Shaping a minibinder against a thioesterase domain-containing protein

The target is a thioesterase domain-containing protein: MNQSGTSQQALMGYHELLGMHVVEWQAGRAVVELTIEPKHLNRSGNVHGGVLASMLDSTLSLAGLHCDVPGNIRRGMTLSLTTTFVGPARQGVLRATGTLRGGGQKTYMTSGEIVDEQGNLVAIGEGAFRRRSGSESAEGMPDRQSQLSHSQLRQSKLEEPAE

The starting design is a 78-residue minibinder: SNFDELLDDFKELFKKIDDDDDDEDDDKKAILGAQFFAALKRNPALREKYGISDNDEEYDKVFEALFKLIDDDDDDDQ

Co-folded model of the target and the binder:
């Protein structure tokens, strides 16, 4: 089944810069992949710990932010993130999995891990997060950026040809 | 039981956090929960002390129980 939460819109900005993308997203669970490129490596040829931490921050956050309404979003903020680096990674695809472990409507905690293509453990992590105002419900709220684009498009067709 | 001991120990820790400032209590509880999960995951001796097996089903049961003890639920008294 295709879940409404697999949209690339769930990861914007910095996470797009790093090349992360969501491959699975459902209530209480998220999976994010990243294909290793030279820009991710430290001088020793290993994936930088900050990249692994960014993958965990995103994935663990998303595990508590799935929206039941397609097209809506839920926003959150990181309160804490603990990362333990277990094994090296140098090439191929990294896969981070996050699982909701507890909390309420406003704050929650998750745990997860990053593995390589062979299933070897690369890192593990745990995080605590808060859902921002309007995101406490699994219904979420309309994506403001998408709504503005639709309004601007309609306005452009009706009002004027130029500027 | 070992699990009851876990719940008692965790409840005492939460009481210390739940002391003065209500505004940040939920944040602190989530952070403590994540830190405790991290400790359990990394410490076989700690898991043995509390009788916890290292698998997702066990962690789900443990943390569901722990978060029910937190004021986040409504709760009741007993």
């Amino acid at each position: 089944m295709n879940q409404s939460g697999t949209s690339q819109q769930a990861l914007m900005g910095y996470h797009e810069l790093l090349g992360m993308h969501v491959v699975e997203w459902q209530a209480g669970r998220a999976v994010v992949e990243l294909t290793i490129e030279p820009k991710h490596l430290n001088r020793s040829g290993n994936v930088h710990g900050g990249v692994l931490a960014s993958m965990l921050d995103s994935t663990l956050s998303l595990a508590g932010l799935h929206c039941d309404v397609p097209g809506n979003i839920r926003r959150g903020m990181t309160l804490s993130l603990t990362t333990t680096f277990v094994g090296p990674a140098r090439q191929g695809v990294l896969r981070a999995t996050g699982t909701l472990r507890g909390g309420g409507q406003k704050t929650y905690m998750t745990s997860g891990e990053i593995v390589d293509e062979q299933g070897n453990l690369v890192a593990i992590g745990e995080g605590a997060f808060r859902r921002r105002s309007g995101s406490e419900s699994a219904e979420g709220m309309p994506d403001r950026q998408s709504q503005l684009s639709h309004s601007q498009l309609r306005q452009s067709k009706l009002e004027e040809p130029a500027e | 039981s070992n699990f009851d001991e876990l719940l008692d120990d965790f409840k005492e820790l939460f009481k210390k956090i739940d002391d003065d400032d209500d505004d940040e209590d939920d944040d602190k509880k989530a952070i403590l929960g994540a830190q405790f999960f991290a400790a359990l995951k990394r410490n076989p001796a700690l898991r043995e002390k509390y009788g916890i097996s290292d698998n997702d089903e066990e962690y789900d049961k443990v943390f569901e129980a722990l978060f029910k003890l937190i004021d986040d639920d409504d709760d009741d008294d007993q």

The site lies almost entirely on the target's strands, where L79 and M109 offer nonpolar surface, G102 and G103 leave backbone exposed, and R101, E126 and R130 supply charge. The binder meets it with its second and fourth helices. All structures and changes in binding described here are computed, not measured. Each variant is made from the working design, the best so far, and compared with it.

Problem: What does D4->E + K28->Y + G33->A + A34->L do? Binder D4 and K28 make no steady contact, G33 grazes target M109, and A34 rests on target G127.

Solution: The modelled interaction gets much weaker, and no reliable bound arrangement emerges. Leucine may crowd the target's backbone at G127, though any of the replacements could contribute.

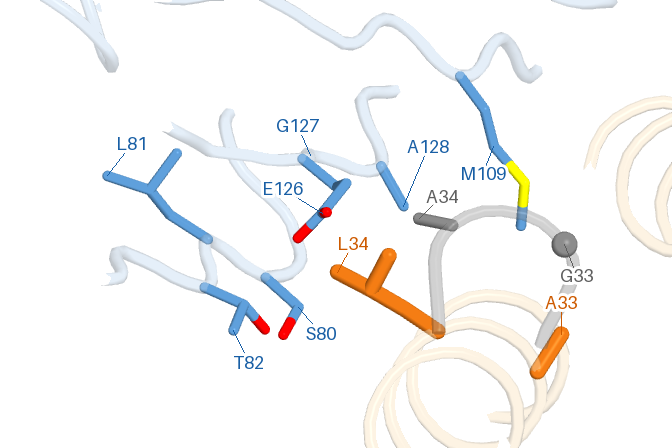
A34->L and G33->A near target M109, G127 and A128, with old side chains gray, new ones orange and target residues blue. Only one of the repeated predictions is pictured each time, with dashes for its possible hydrogen bonds; only those that persist from model to model count as bonds in the text.

Problem: Binder F63, in the fourth helix, lies against target M109. What follows from F63->V?

Solution: The modelled interaction strengthens, and this becomes the working design. V63 reaches target R101 and G102 as well as M109. Binder A34, A38 and F67 gain contacts with target A128, T82 and T107 respectively, while D26 loses its backbone hydrogen bond and I31 leaves A128. The smaller side chain probably lets the helices settle closer.

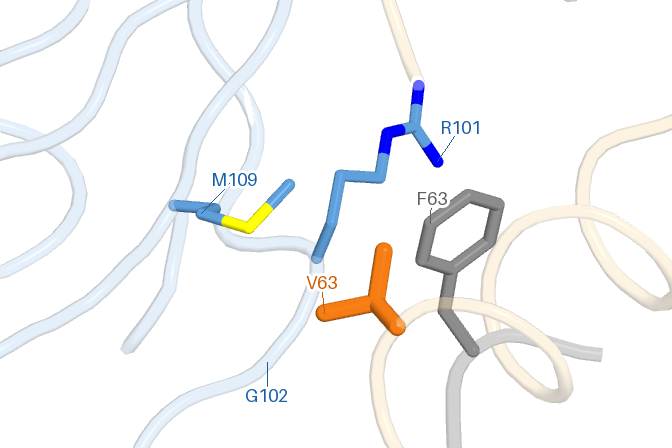
F63->V beside target R101, G102 and M109.

Problem: Binder A30, in the second helix, touches target T107. How does A30->V fare?

Solution: The modelled interaction gets weaker. V30 touches both T107 and Y108 of the target, but binder F67 loses T107. In this setting, valine may gain its contact at a neighbor's expense.

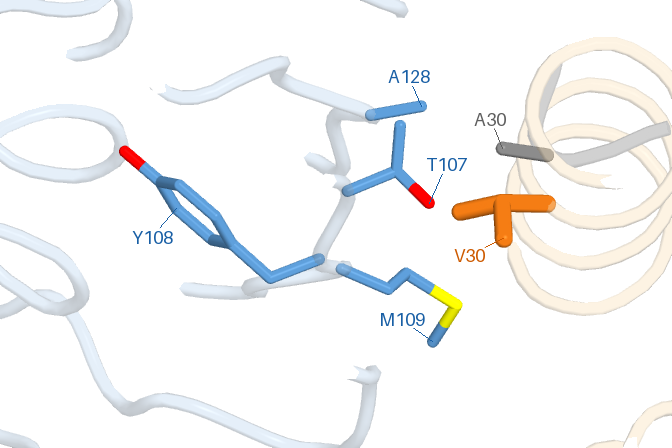
A30->V beside target T107 and Y108.

Problem: Consider I31->F + A34->M + R42->N + D60->Y. Binder I31 covers target L79 and S80, and A34 meets M109, G127 and A128. R42 hydrogen-bonds to target T84 and forms a salt bridge with E126, while D60 forms one with R101. What happens?

Solution: A far weaker modelled interaction results, with the binder's placement uncertain. Added bulk and the removal of charged partners are both plausible causes.

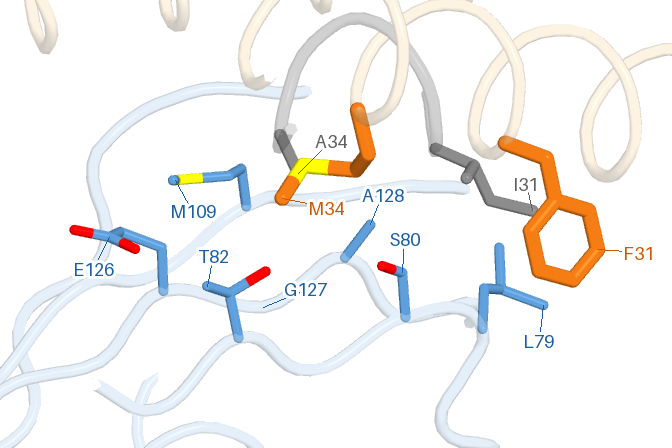
A34->M and I31->F near target L79, S80, M109 and G127.

Problem: What about D26->Y + D27->I + K41->R? Binder D26 now has no steady contact, D27 touches target L79 and pairs with R130, and K41 pairs with target E126.

Solution: The modelled interaction gets stronger, and all three replacements are carried forward. Y26 lies along target K106 and T107 and hydrogen-bonds to R130. I27 gives up the salt bridge but offers L79 a nonpolar partner. R41 keeps E126, touches S111 and hydrogen-bonds to the backbone of G125, as arginine's broad guanidinium group allows. The credit cannot be divided among them.

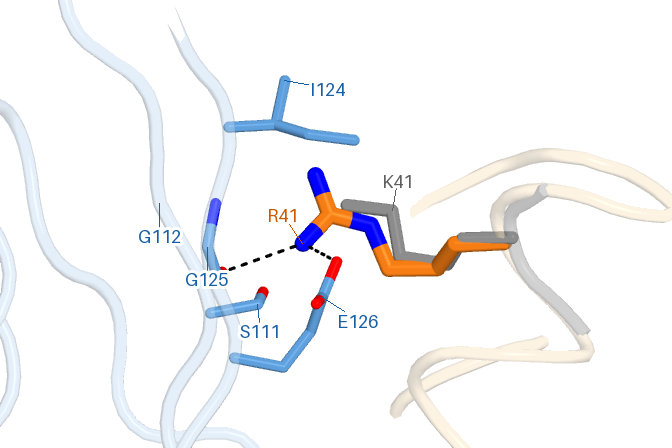
K41->R beside target S111, G125 and E126.

Problem: Binder D60 forms a salt bridge with target R101. What is the effect of D60->S?

Solution: This time the modelled interaction weakens. S60 only brushes target L100 and R101, and binder Y26 loses K106 and R130. Here serine apparently fails to make up for the lost charge pair.

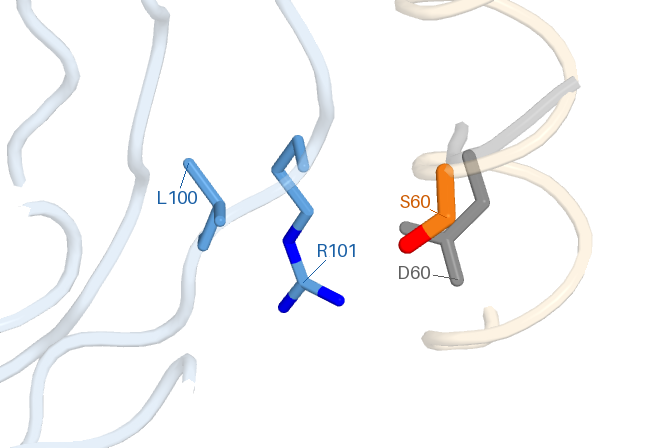
D60->S beside target L100 and R101.

Problem: Binder G33 skims target M109, R42 engages T84, I124 and E126, and F67 spreads over G102, G103, T107, Y108 and M109. What comes of G33->M + R42->E + F67->N?

Solution: The modelled interaction is much weaker, and the binder finds no dependable position. Glutamate could repel target E126, asparagine lacks the ring's broad nonpolar face, and methionine may not fit.

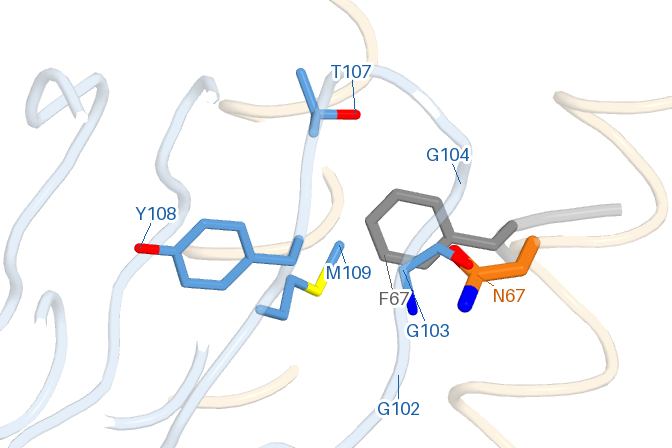
F67->N, overlaid on the earlier design's pose, near target G102, G103, T107 and M109.

Problem: How does Y26->Q + I31->T + Q35->N + A38->H compare? Binder Y26 contacts target K106, T107 and R130, I31 covers L79 and S80, Q35 grazes S80, and A38 sits against T82 and E126.

Solution: It gives a far weaker modelled interaction and no trustworthy complex. Glutamine and threonine reduce nonpolar surface, and histidine may be too large where alanine sat.

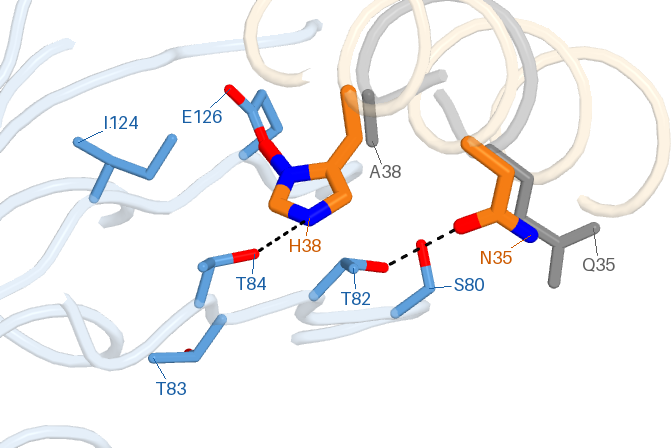
A38->H and Q35->N near target S80, T82 and E126.

Problem: Take G33->K + A34->V + R41->A + R42->K. Binder G33 and A34 lie by target M109, with A34 also touching A128, and both arginines pair with target E126. What changes?

Solution: The modelled interaction weakens greatly, leaving the docking unresolved. Alanine cannot reproduce the polar bonds of R41, and the larger residues at 33 and 34 may hold the helix away.

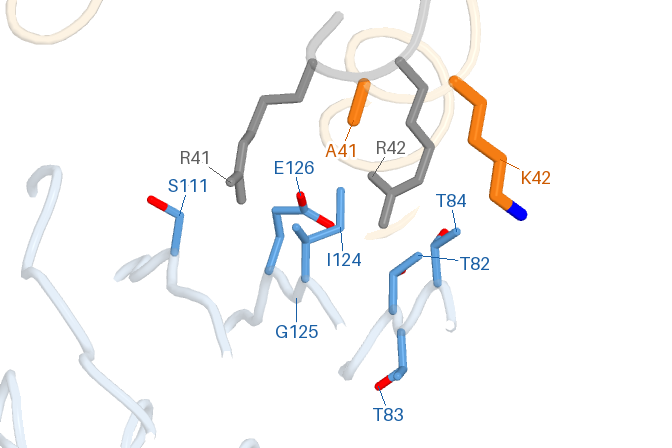
R41->A and R42->K, overlaid on the earlier design's pose, near target T84, G125 and E126.

Problem: Binder I31 rests on target L79 and S80. What does I31->H do alone?

Solution: One replacement is enough to make the modelled interaction much weaker, with no convincing bound position. A flat, polar ring probably suits this spot poorly.

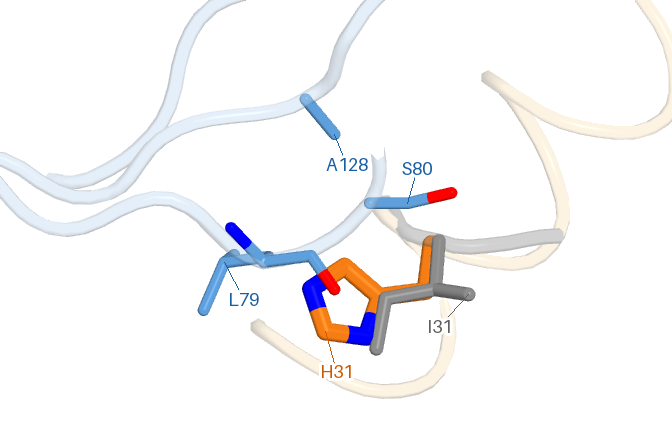
I31->H, overlaid on the earlier design's pose, near target L79, S80 and A128.

Problem: What results from Y26->F + R41->L + F67->L? Binder Y26 hydrogen-bonds to target R130, R41 bonds to G125 and E126, and F67 covers the patch from G102 to M109.

Solution: The modelled interaction gets far weaker, and the model cannot place the binder with confidence. Losing the hydroxyl at 26, the charge at 41 or the ring at 67 could each matter.

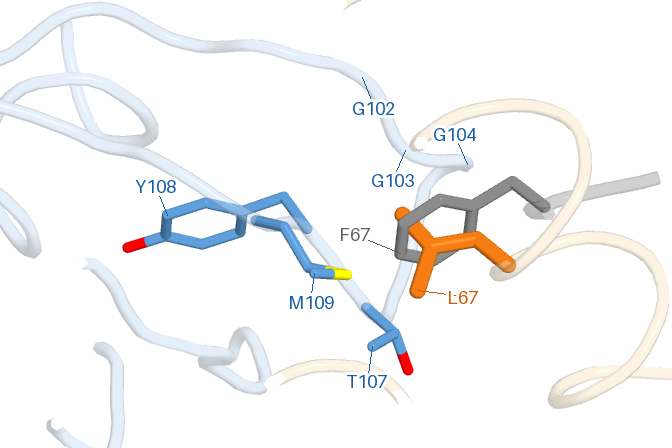
F67->L near target G102, G103, T107 and M109.

Problem: I31->L swaps the binder residue on target L79 and S80 for its isomer. How does it fare?

Solution: The modelled interaction is much weaker. L31 keeps L79 but loses S80, binder I27 leaves L79, and Y26 loses target K106 and R130, although R41 gains a hydrogen bond to the backbone of G112. Isoleucine's branch close to the backbone seems to matter, beyond its being nonpolar.

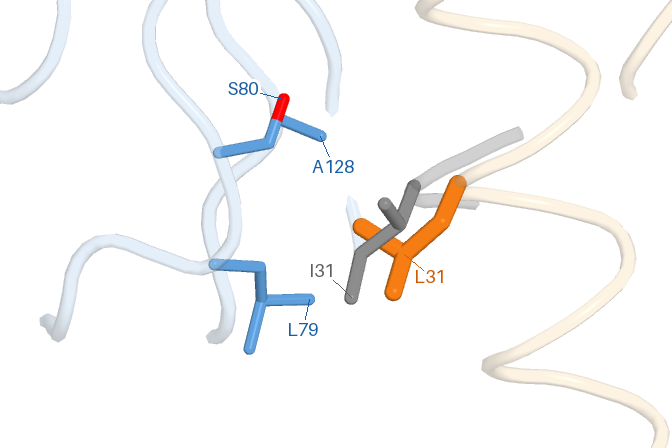
I31->L beside target L79, S80 and A128.

Problem: What does D20->K + A30->V + D60->S + E64->K yield? Binder D20, in a loop, and E64 make no steady contact, while A30 touches target T107 and D60 pairs with R101.

Solution: A stronger modelled interaction makes this the working design, even though A30->V and D60->S each weakened it alone. V30 stays on target T107, S60 now hydrogen-bonds to R101, and binder Y26 moves its hydrogen bond from R130 to T107. K64 grazes target R101 and G102, and K20 has no steady partner. The contacts do not fully explain the gain, though reducing the binder's large negative charge may help.

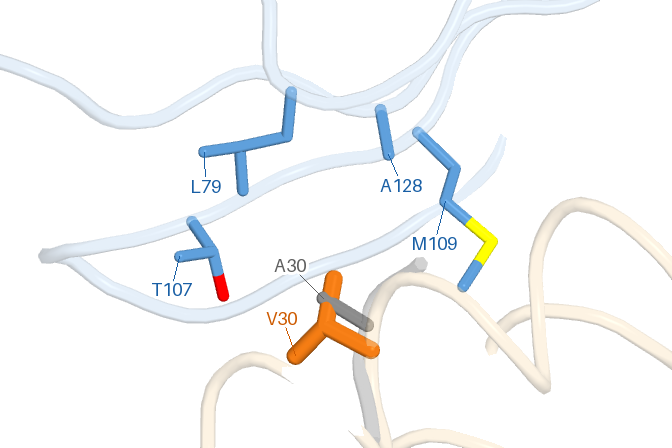
A30->V near target T107 and M109.

Problem: What about F37->Y + R41->Y + Y59->F + V63->M? Binder F37 contacts target R101, S111 and E126, R41 bonds to G125 and E126, Y59 brushes R101, and V63 meets R101, G102 and M109.

Solution: The modelled interaction becomes far weaker, without a settled binding geometry. Tyrosine cannot form arginine's salt bridge, and methionine restores bulk at 63, but neither effect is isolated.

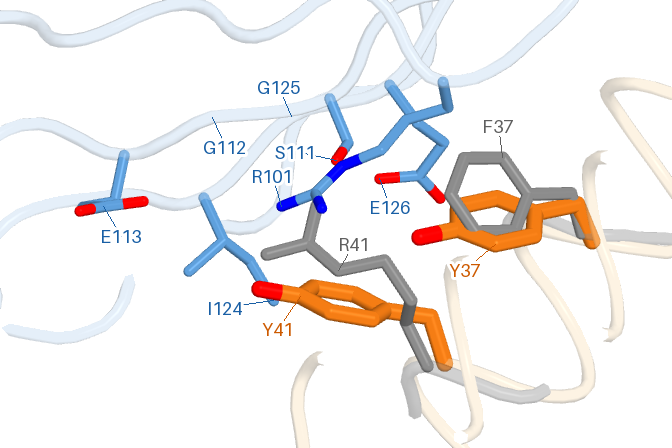
R41->Y and F37->Y near target R101, S111, G125 and E126.

Problem: Binder I27 touches target L79, A34 touches M109, and V63 and F67 lie around G102 and M109. What follows from I27->A + A34->L + V63->I + F67->I?

Solution: The result is a much weaker modelled interaction. L34 spreads across target S80, M109 and E126 through A128, and I63 keeps valine's partners. However, I67 retains only G103, and binder A27 and I31 both lose L79. Leucine may wedge the helix outward while the smaller side chains at 27 and 67 give up coverage.

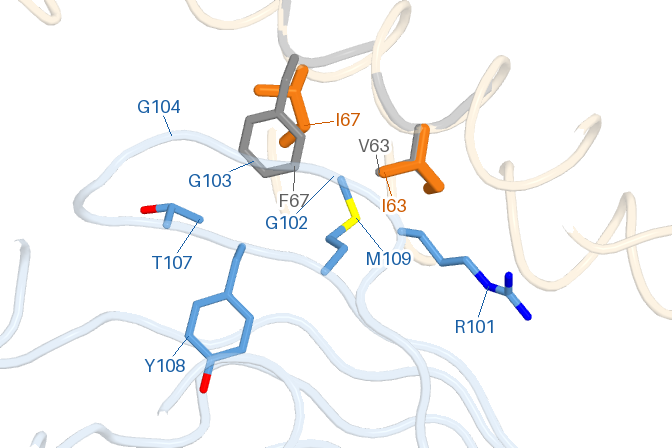
F67->I and V63->I near target R101, G102, G103 and M109.

The best design overall carries D20->K + D26->Y + D27->I + A30->V + K41->R + D60->S + F63->V + E64->K. Its modelled interaction is far stronger than the starting design's, and its interface is predicted with confidence: SNFDELLDDFKELFKKIDDKDDDEDYIKKVILGAQFFAALRRNPALREKYGISDNDEEYSKVVKALFKLIDDDDDDDQ

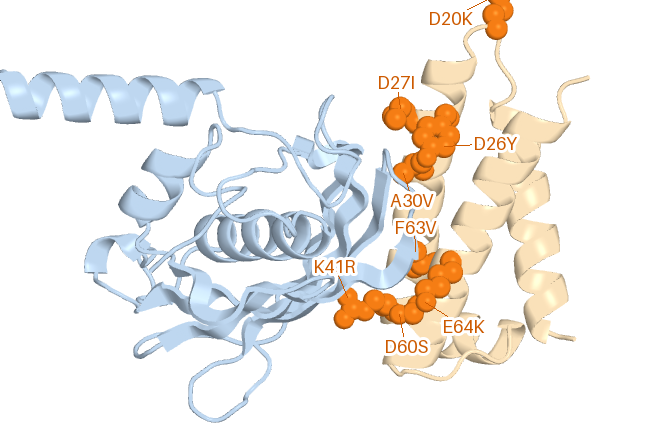
The final complex, with the target pale blue, the binder pale orange and side chains that differ from the start as orange spheres.

The predictions favor nonpolar coverage of the strands, with polar partners for the target's charges. The clearest preferences are isoleucine at binder position 31, on target L79 and S80, and compact valine over phenylalanine at 63, by G102 and M109. Evidence from combined replacements also supports tyrosine at 26 on T107, isoleucine at 27 on L79, phenylalanines at 37 and 67, and arginines at 41 and 42 facing E126. Target R101 is met by binder D56 and S60, and R130 by D23. V30 and S60 are favored only in combination, alongside K20 and K64.

The predictions argue against histidine or even leucine at 31. Less directly, they discourage enlarging binder G33, A34 or A38, removing the ring at 67, or giving up either arginine at target E126.